Side-chain changes in a minibinder against a cysteine-rich VLP domain-containing protein

The target is a cysteine-rich VLP domain-containing protein from Rhodobacterales.

Target sequence: MTHAAQPRLANALPVRNVPQEALLRLDLEPFHVAAEPQLSACPMGETGICRNPFCSARFVPVRPHQLYCSAACRKSDDQEFRAVGLRAAPALLAWQMGRYAPKGTALADLSRAGRNYYSALAAQWLRDRRRRMHLAEELR

Starting binder sequence: GIEFENPKTPEEAIEIMKRFARGGPEATSPEEIEQLERDLKRFQIVFNKFAREYRAAVGNISDEDEEILQVIAIQFGRIFKRYRETREALRRQ

All structures and effects on binding described here are computed predictions, not measurements.

What happens with Met17→Gln, in the binder's first helix, where the methionine rests against the target's Leu139?

Prediction: The mutation is expected to impair binding severely. The variant cannot be placed reliably on the target, so its contacts are unknown, but a polar amide is probably a poor partner for leucine. The starting design remains the reference, the best so far and the basis for the next variant.

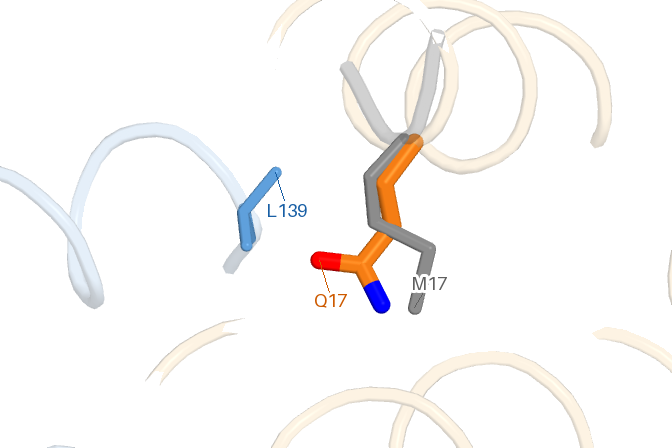
Met17→Gln near target Leu139, with the variant laid onto the earlier design's pose, the old side chain in gray, the new one in orange and the target in blue. Each close-up shows one of several predicted models, with close polar atoms joined by dashes; the text goes by what most predictions agree on, which may be fewer bonds.

Also in the first helix, Ile14 touches the target's Leu135. What does Ile14→Tyr do?

Prediction: This change is predicted to improve binding. Tyr14 lies against target Leu135 and Leu139 and hydrogen-bonds to the Leu135 backbone, a combination that may explain the gain. Elsewhere, binder Lys18 loses its salt bridge to target Glu138, and binder Arg78 replaces Arg82 in bonding to the target's Leu139 backbone. Tyr14 is carried forward.

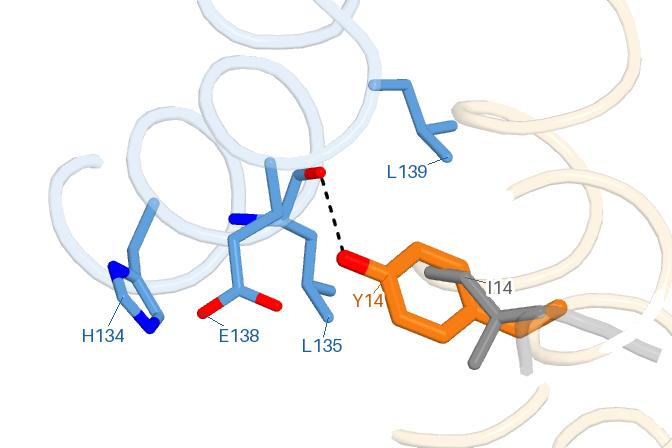
Ile14→Tyr beside target His134, Leu135, Glu138 and Leu139.

In the binder's third helix, Ile74 sits against target Phe54 and Cys55. How does Ile74→Ser fare?

Prediction: Serine is predicted to be damaging, so Ile74 stays. Ser74 still meets Phe54 but no longer Cys55, and a small polar side chain probably covers this hydrophobic part of a target loop less well.

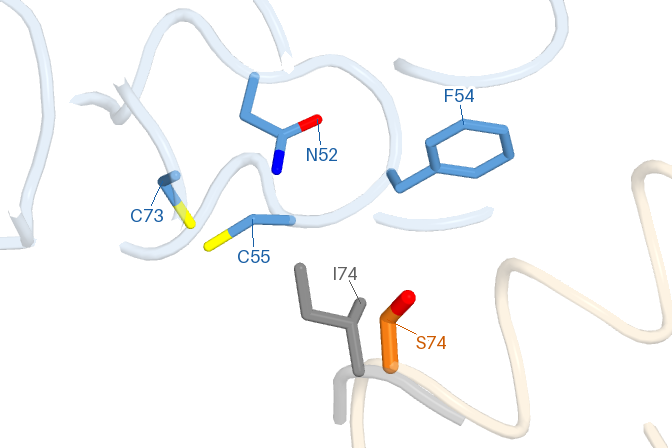
Ile74→Ser with target Asn52, Phe54, Cys55 and Cys73.

Glu67, in the third helix, forms a salt bridge with target Arg131, touches Arg132 and lies close to the like charge of target Asp128. What follows from Glu67→Asp?

Prediction: The shorter acid is predicted to be advantageous, and Asp67 enters the reference. It has the same partners as glutamate, including the nearby Asp128, so the contacts do not explain the gain.

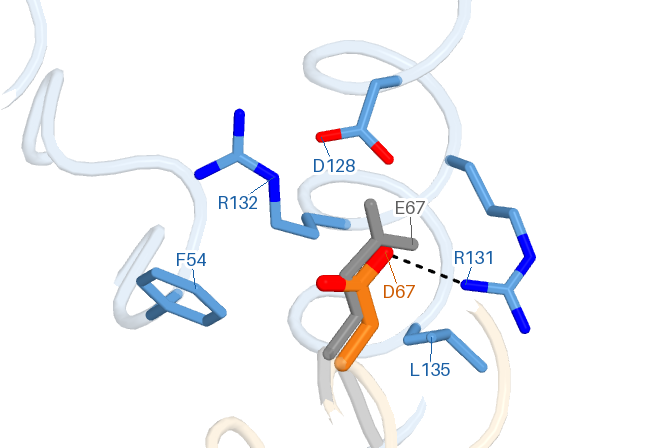
Glu67→Asp among target Phe54, Asp128, Arg131, Arg132 and Leu135.

What if Glu64→Asp and Val71→Ala are made together in the third helix? Glu64 touches target Arg131 and makes a backbone hydrogen bond with it, while Val71 nestles among target Phe54, Leu135 and Ala136.

Prediction: The pair is predicted to impair binding and is not kept. Asp64 forms a salt bridge with Arg131, Ala71 only grazes target Phe54, Leu135 and Leu139, and binder Arg78 loses its bond to the Leu139 backbone. Thinner hydrophobic packing at position 71 is a plausible cause, though this variant cannot separate the mutations.

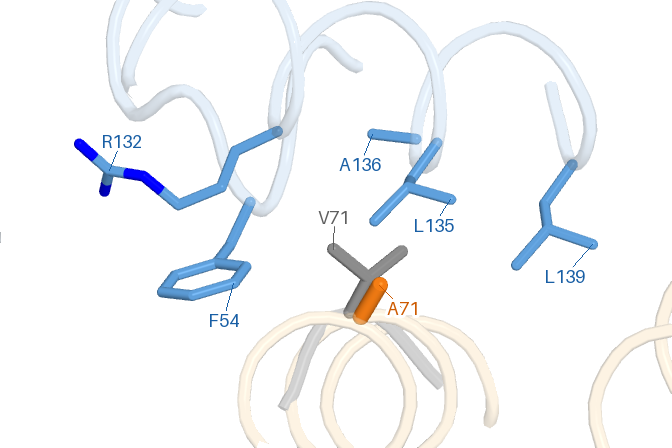
Val71→Ala with target Phe54, Arg132, Leu135, Ala136 and Leu139.

Ala21, in the first helix, contacts target Leu139. How does the interface respond to Ala21→Tyr?

Prediction: Modelled binding is greatly impaired, and alanine stays. Tyr21 reaches target Leu139 and Arg140, but binder Gln75 and Arg78 lose their hydrogen bonds to the target backbone at Cys55 and Leu139, respectively. The large ring may unsettle its surroundings in a space suited to a methyl group.

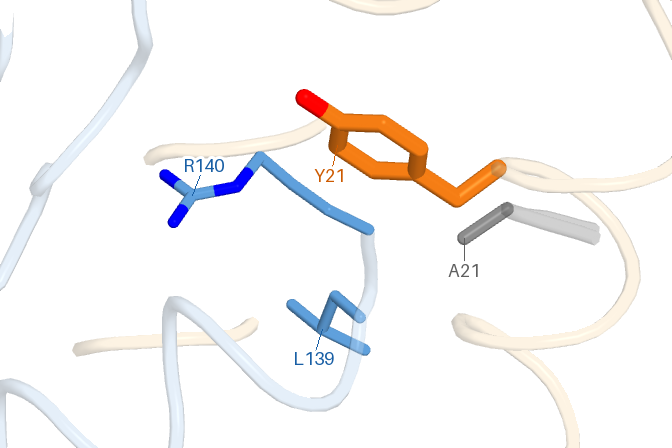
Ala21→Tyr next to target Leu139 and Arg140.

Binder Met17 leans on target Leu139, while Arg78, in the third helix, touches target Ala57 and bonds to the Leu139 backbone. What comes of combining Met17→Ser with Arg78→Ile?

Prediction: Together they are predicted to be highly damaging, leaving the reference unchanged. Ser17 still touches Leu139, and Ile78 meets target Cys55 but gives up the backbone bond. Neither mutation can be blamed alone, although the result agrees with the glutamine variant in suggesting that polar residues suit position 17 poorly.

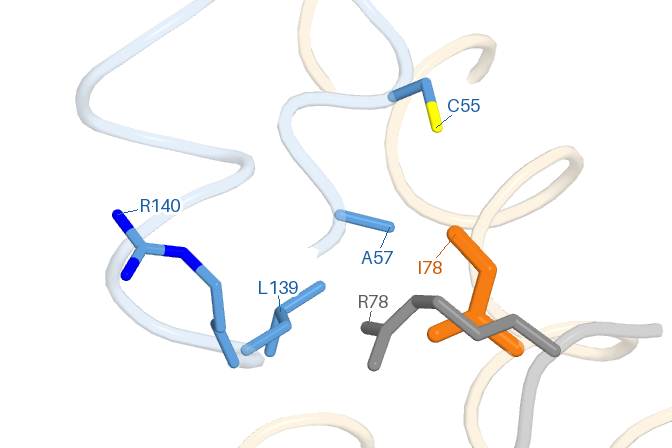
Arg78→Ile with target Cys55, Ala57, Leu139 and Arg140.

What about Asp67→Met? The binder's aspartate pairs with target Arg131, touches Arg132 and sits near the negative charge of Asp128.

Prediction: Methionine is predicted to improve binding and joins the reference. It lies along target Asp128, Arg131 and Arg132, while binder Glu64 takes up a salt bridge with Arg131. The bond to the target's Leu139 backbone also passes from binder Arg78 back to Arg82. A neutral, flexible side chain probably relieves repulsion from Asp128 at little cost, since Arg131 still has an acidic partner.

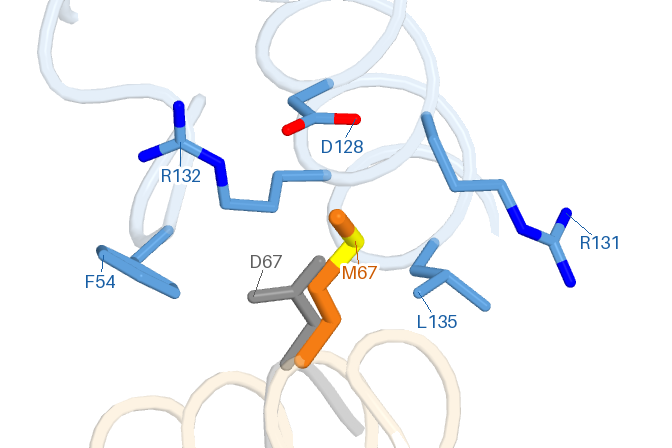
Asp67→Met among target Phe54, Asp128, Arg131, Arg132 and Leu135.

Binder Tyr14 contacts target Leu135 and Leu139 and hydrogen-bonds to the Leu135 backbone. What is the effect of Tyr14→Phe, which removes only the hydroxyl?

Prediction: The substitution is expected to impair binding, so tyrosine is retained. Phe14 touches both leucines and target Glu138, and binder Lys18 regains its salt bridge to Glu138. However, the bond to Leu135 is gone, as is that from binder Arg82 to Leu139. The hydroxyl appears to supply something the ring alone cannot.

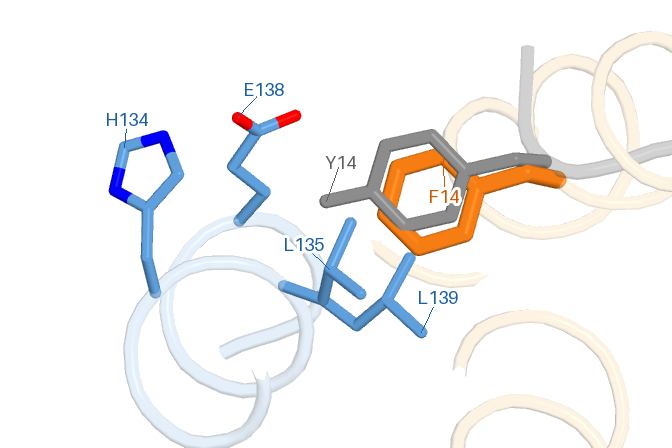
Tyr14→Phe beside target His134, Leu135, Glu138 and Leu139.

In the third helix, Asp63 has no stable contact with the target, and Arg78 now only brushes target Cys55, Ala57, Cys69 and Cys73. How do Asp63→Lys and Arg78→Asn fare together?

Prediction: The combination is predicted to be advantageous, and both mutations are carried forward. Lys63 makes a salt bridge with target Asp128, while Asn78 lightly touches Cys55 and Ala57. The new charge pair is a likely explanation, but the contribution of each mutation is unresolved.

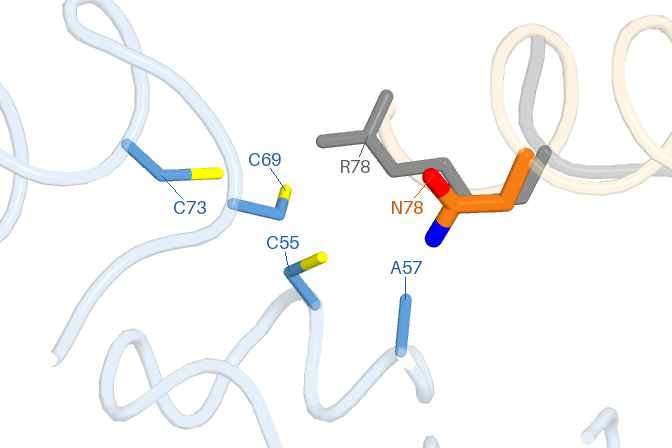
Arg78→Asn with target Cys55, Ala57, Cys69 and Cys73.

What does Ile74→Val do, where the binder's isoleucine covers target Phe54 and Cys55?

Prediction: Valine is predicted to be tolerated, with no clear gain, and the reference keeps Ile74. Val74 touches the same residues, suggesting that a slightly smaller hydrophobic side chain suffices.

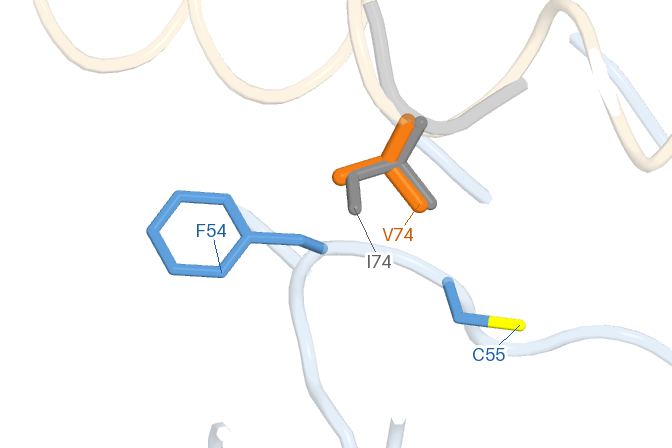
Ile74→Val against target Phe54 and Cys55.

And what of Ile74→Gly, at the same contact with target Phe54 and Cys55?

Prediction: Glycine is predicted to impair binding and is set aside. Gly74 makes no lasting contact with the target. Lost packing is the probable reason, and glycine's flexibility may also weaken the helix.

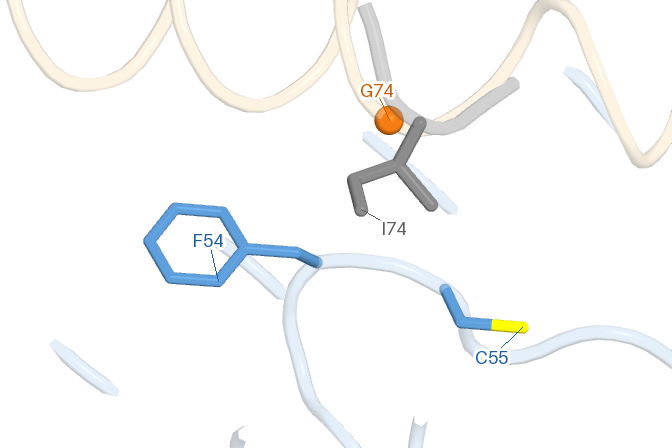
Ile74→Gly near target Phe54 and Cys55.

Ile74→Leu moves the branch point of the side chain facing target Phe54 and Cys55. Does that matter?

Prediction: Computed binding is essentially unchanged, and isoleucine stays. Leu74 maintains contact with both residues. Taken with valine, serine and glycine, this suggests that hydrophobic bulk matters more here than exact shape.

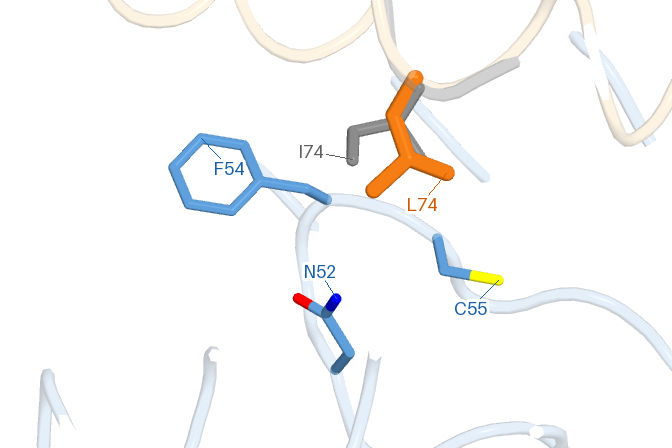
Ile74→Leu with target Asn52, Phe54 and Cys55.

One helical turn away, binder Gln70 also rests on target Phe54. What happens with Gln70→Phe?

Prediction: The mutation is predicted to be neutral and is not adopted. Phe70 contacts Phe54 too, but bringing the aromatic rings together offers no evident advantage.

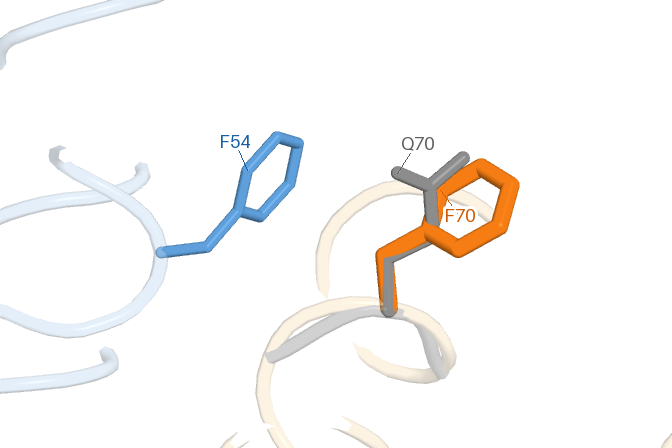
Gln70→Phe next to target Phe54.

How does a variant with Tyr14→Leu and Lys63→Asp compare? In the reference, Tyr14 bonds to the target's Leu135 backbone and touches Leu135 and Leu139, while Lys63 pairs with target Asp128.

Prediction: This variant is predicted to impair binding, and neither mutation is kept. Leu14 retains only the Leu139 contact, and Asp63 has no steady partner. Binder Lys18 pairs with target Glu138 and binder Met67 reaches Leu135, apparently without compensating. The lost hydrogen bond, the lost salt bridge or both could be responsible.

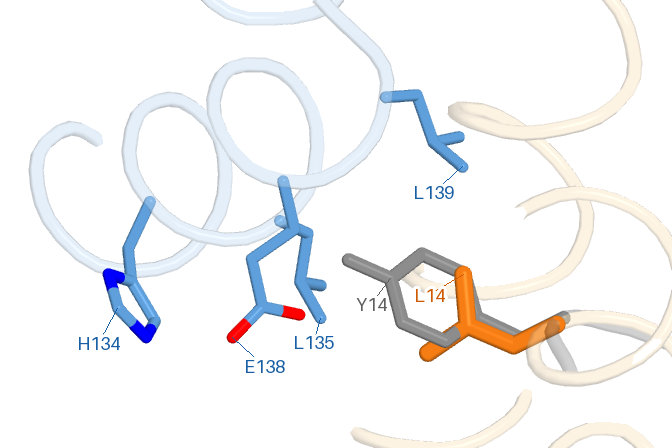
Tyr14→Leu beside target His134, Leu135, Glu138 and Leu139.

Binder Glu64 forms a salt bridge with target Arg131. What does Glu64→Asp do by itself?

Prediction: The change is predicted to be tolerated, and the reference stays as it is. Asp64 preserves the salt bridge, so either acid seems to serve. This points toward Val71→Ala as the damaging member of the earlier pair, although the reference has changed in between.

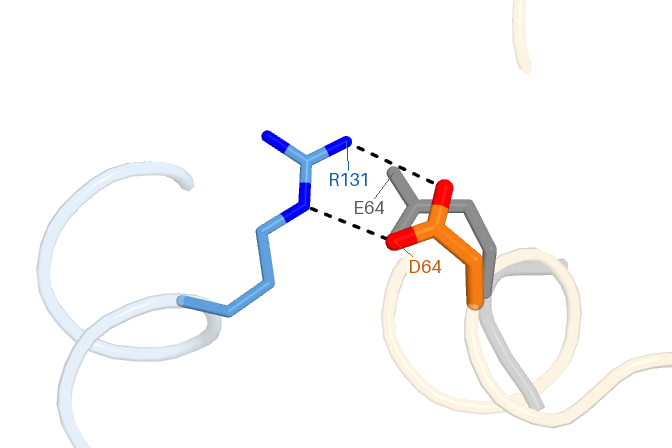
Glu64→Asp with target Arg131.

What if Gln70→Arg puts a positive charge where the binder's glutamine meets target Phe54?

Prediction: Binding is expected to stay about the same, and Gln70 remains. Arg70 still lies against Phe54. With an amide, an aromatic ring and a charged group faring alike, this position appears permissive.

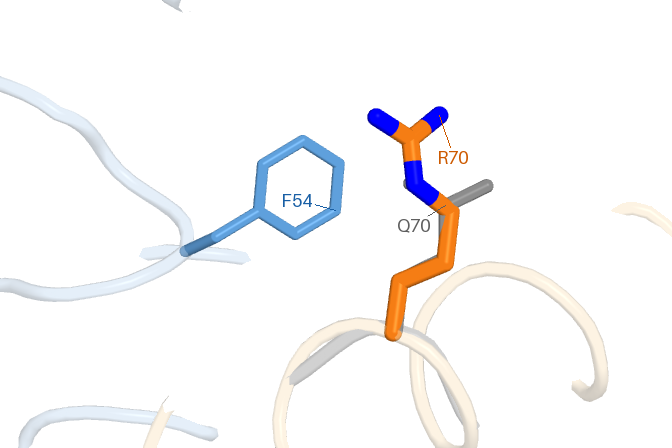
Gln70→Arg next to target Phe54.

What follows from Tyr14→Lys, given the binder tyrosine's contacts with target Leu135 and Leu139 and its bond to the Leu135 backbone?

Prediction: Lysine is predicted to be damaging, so Tyr14 stays. Lys14 gains a salt bridge with target Glu138, but it gives up the tyrosine's contacts and comes near the like charge of target Arg131. The new pairing probably cannot offset those costs.

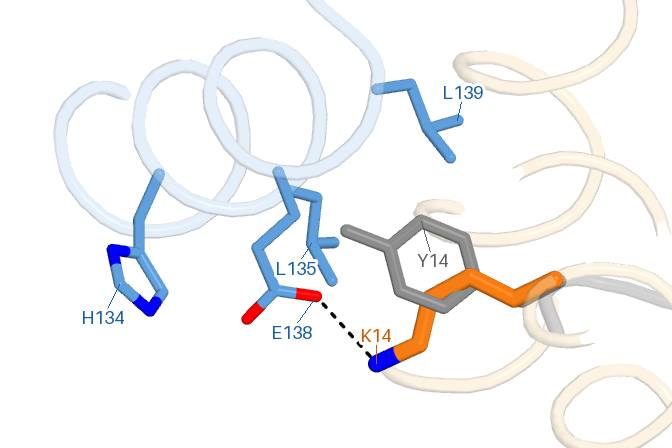
Tyr14→Lys beside target His134, Leu135, Glu138 and Leu139.

The best design overall carries Ile14→Tyr, Asp63→Lys, Glu67→Met (by way of aspartate) and Arg78→Asn. It is predicted to bind far better than the starting design, and its interface is modelled with confidence.

Final binder sequence: GIEFENPKTPEEAYEIMKRFARGGPEATSPEEIEQLERDLKRFQIVFNKFAREYRAAVGNISKEDEMILQVIAIQFGNIFKRYRETREALRRQ

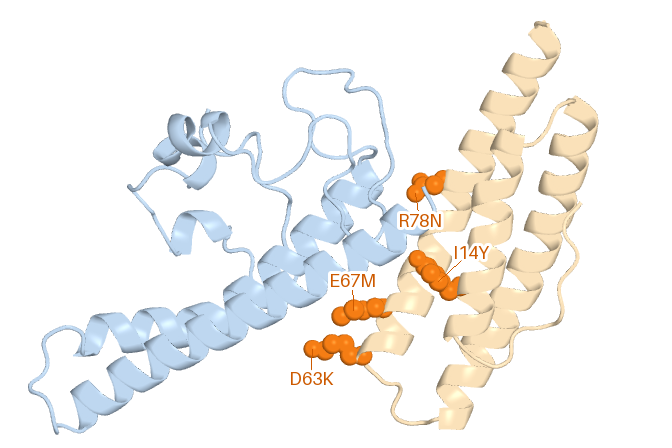
The whole final complex, with the target in pale blue, the binder in pale orange and the side chains that differ from the start as orange spheres.

What, then, does this target want from a binder? On the binder's first helix, the predictions favor a close, largely hydrophobic fit around target Leu135 and Leu139. Tyrosine at position 14, which both packs and bonds to the backbone, does better than isoleucine, phenylalanine or lysine. Methionine is favored at 17 and the small alanine at 21. The largest predicted losses come in variants with a polar residue at 17 or a bulky ring at 21.

On the third helix, the predictions favor hydrophobic cover for target Phe54 and its surroundings: valine at 71, where alanine is probably too small, and isoleucine, valine or leucine at 74, where serine and glycine are best avoided. Position 70 accepts varied side chains. Binder Gln75 bonds to the target backbone at Phe54 and Cys55, and binder Arg82 at Leu139, though no variant tests either position.

Facing the target's charged Asp128, Arg131 and Arg132, the favored binder has either acid at 64 to pair with Arg131, and lysine at 63 to pair with Asp128, a gain seen only together with asparagine at 78. At binder position 67, close to that same Asp128, the predictions favor neutral methionine over either acid.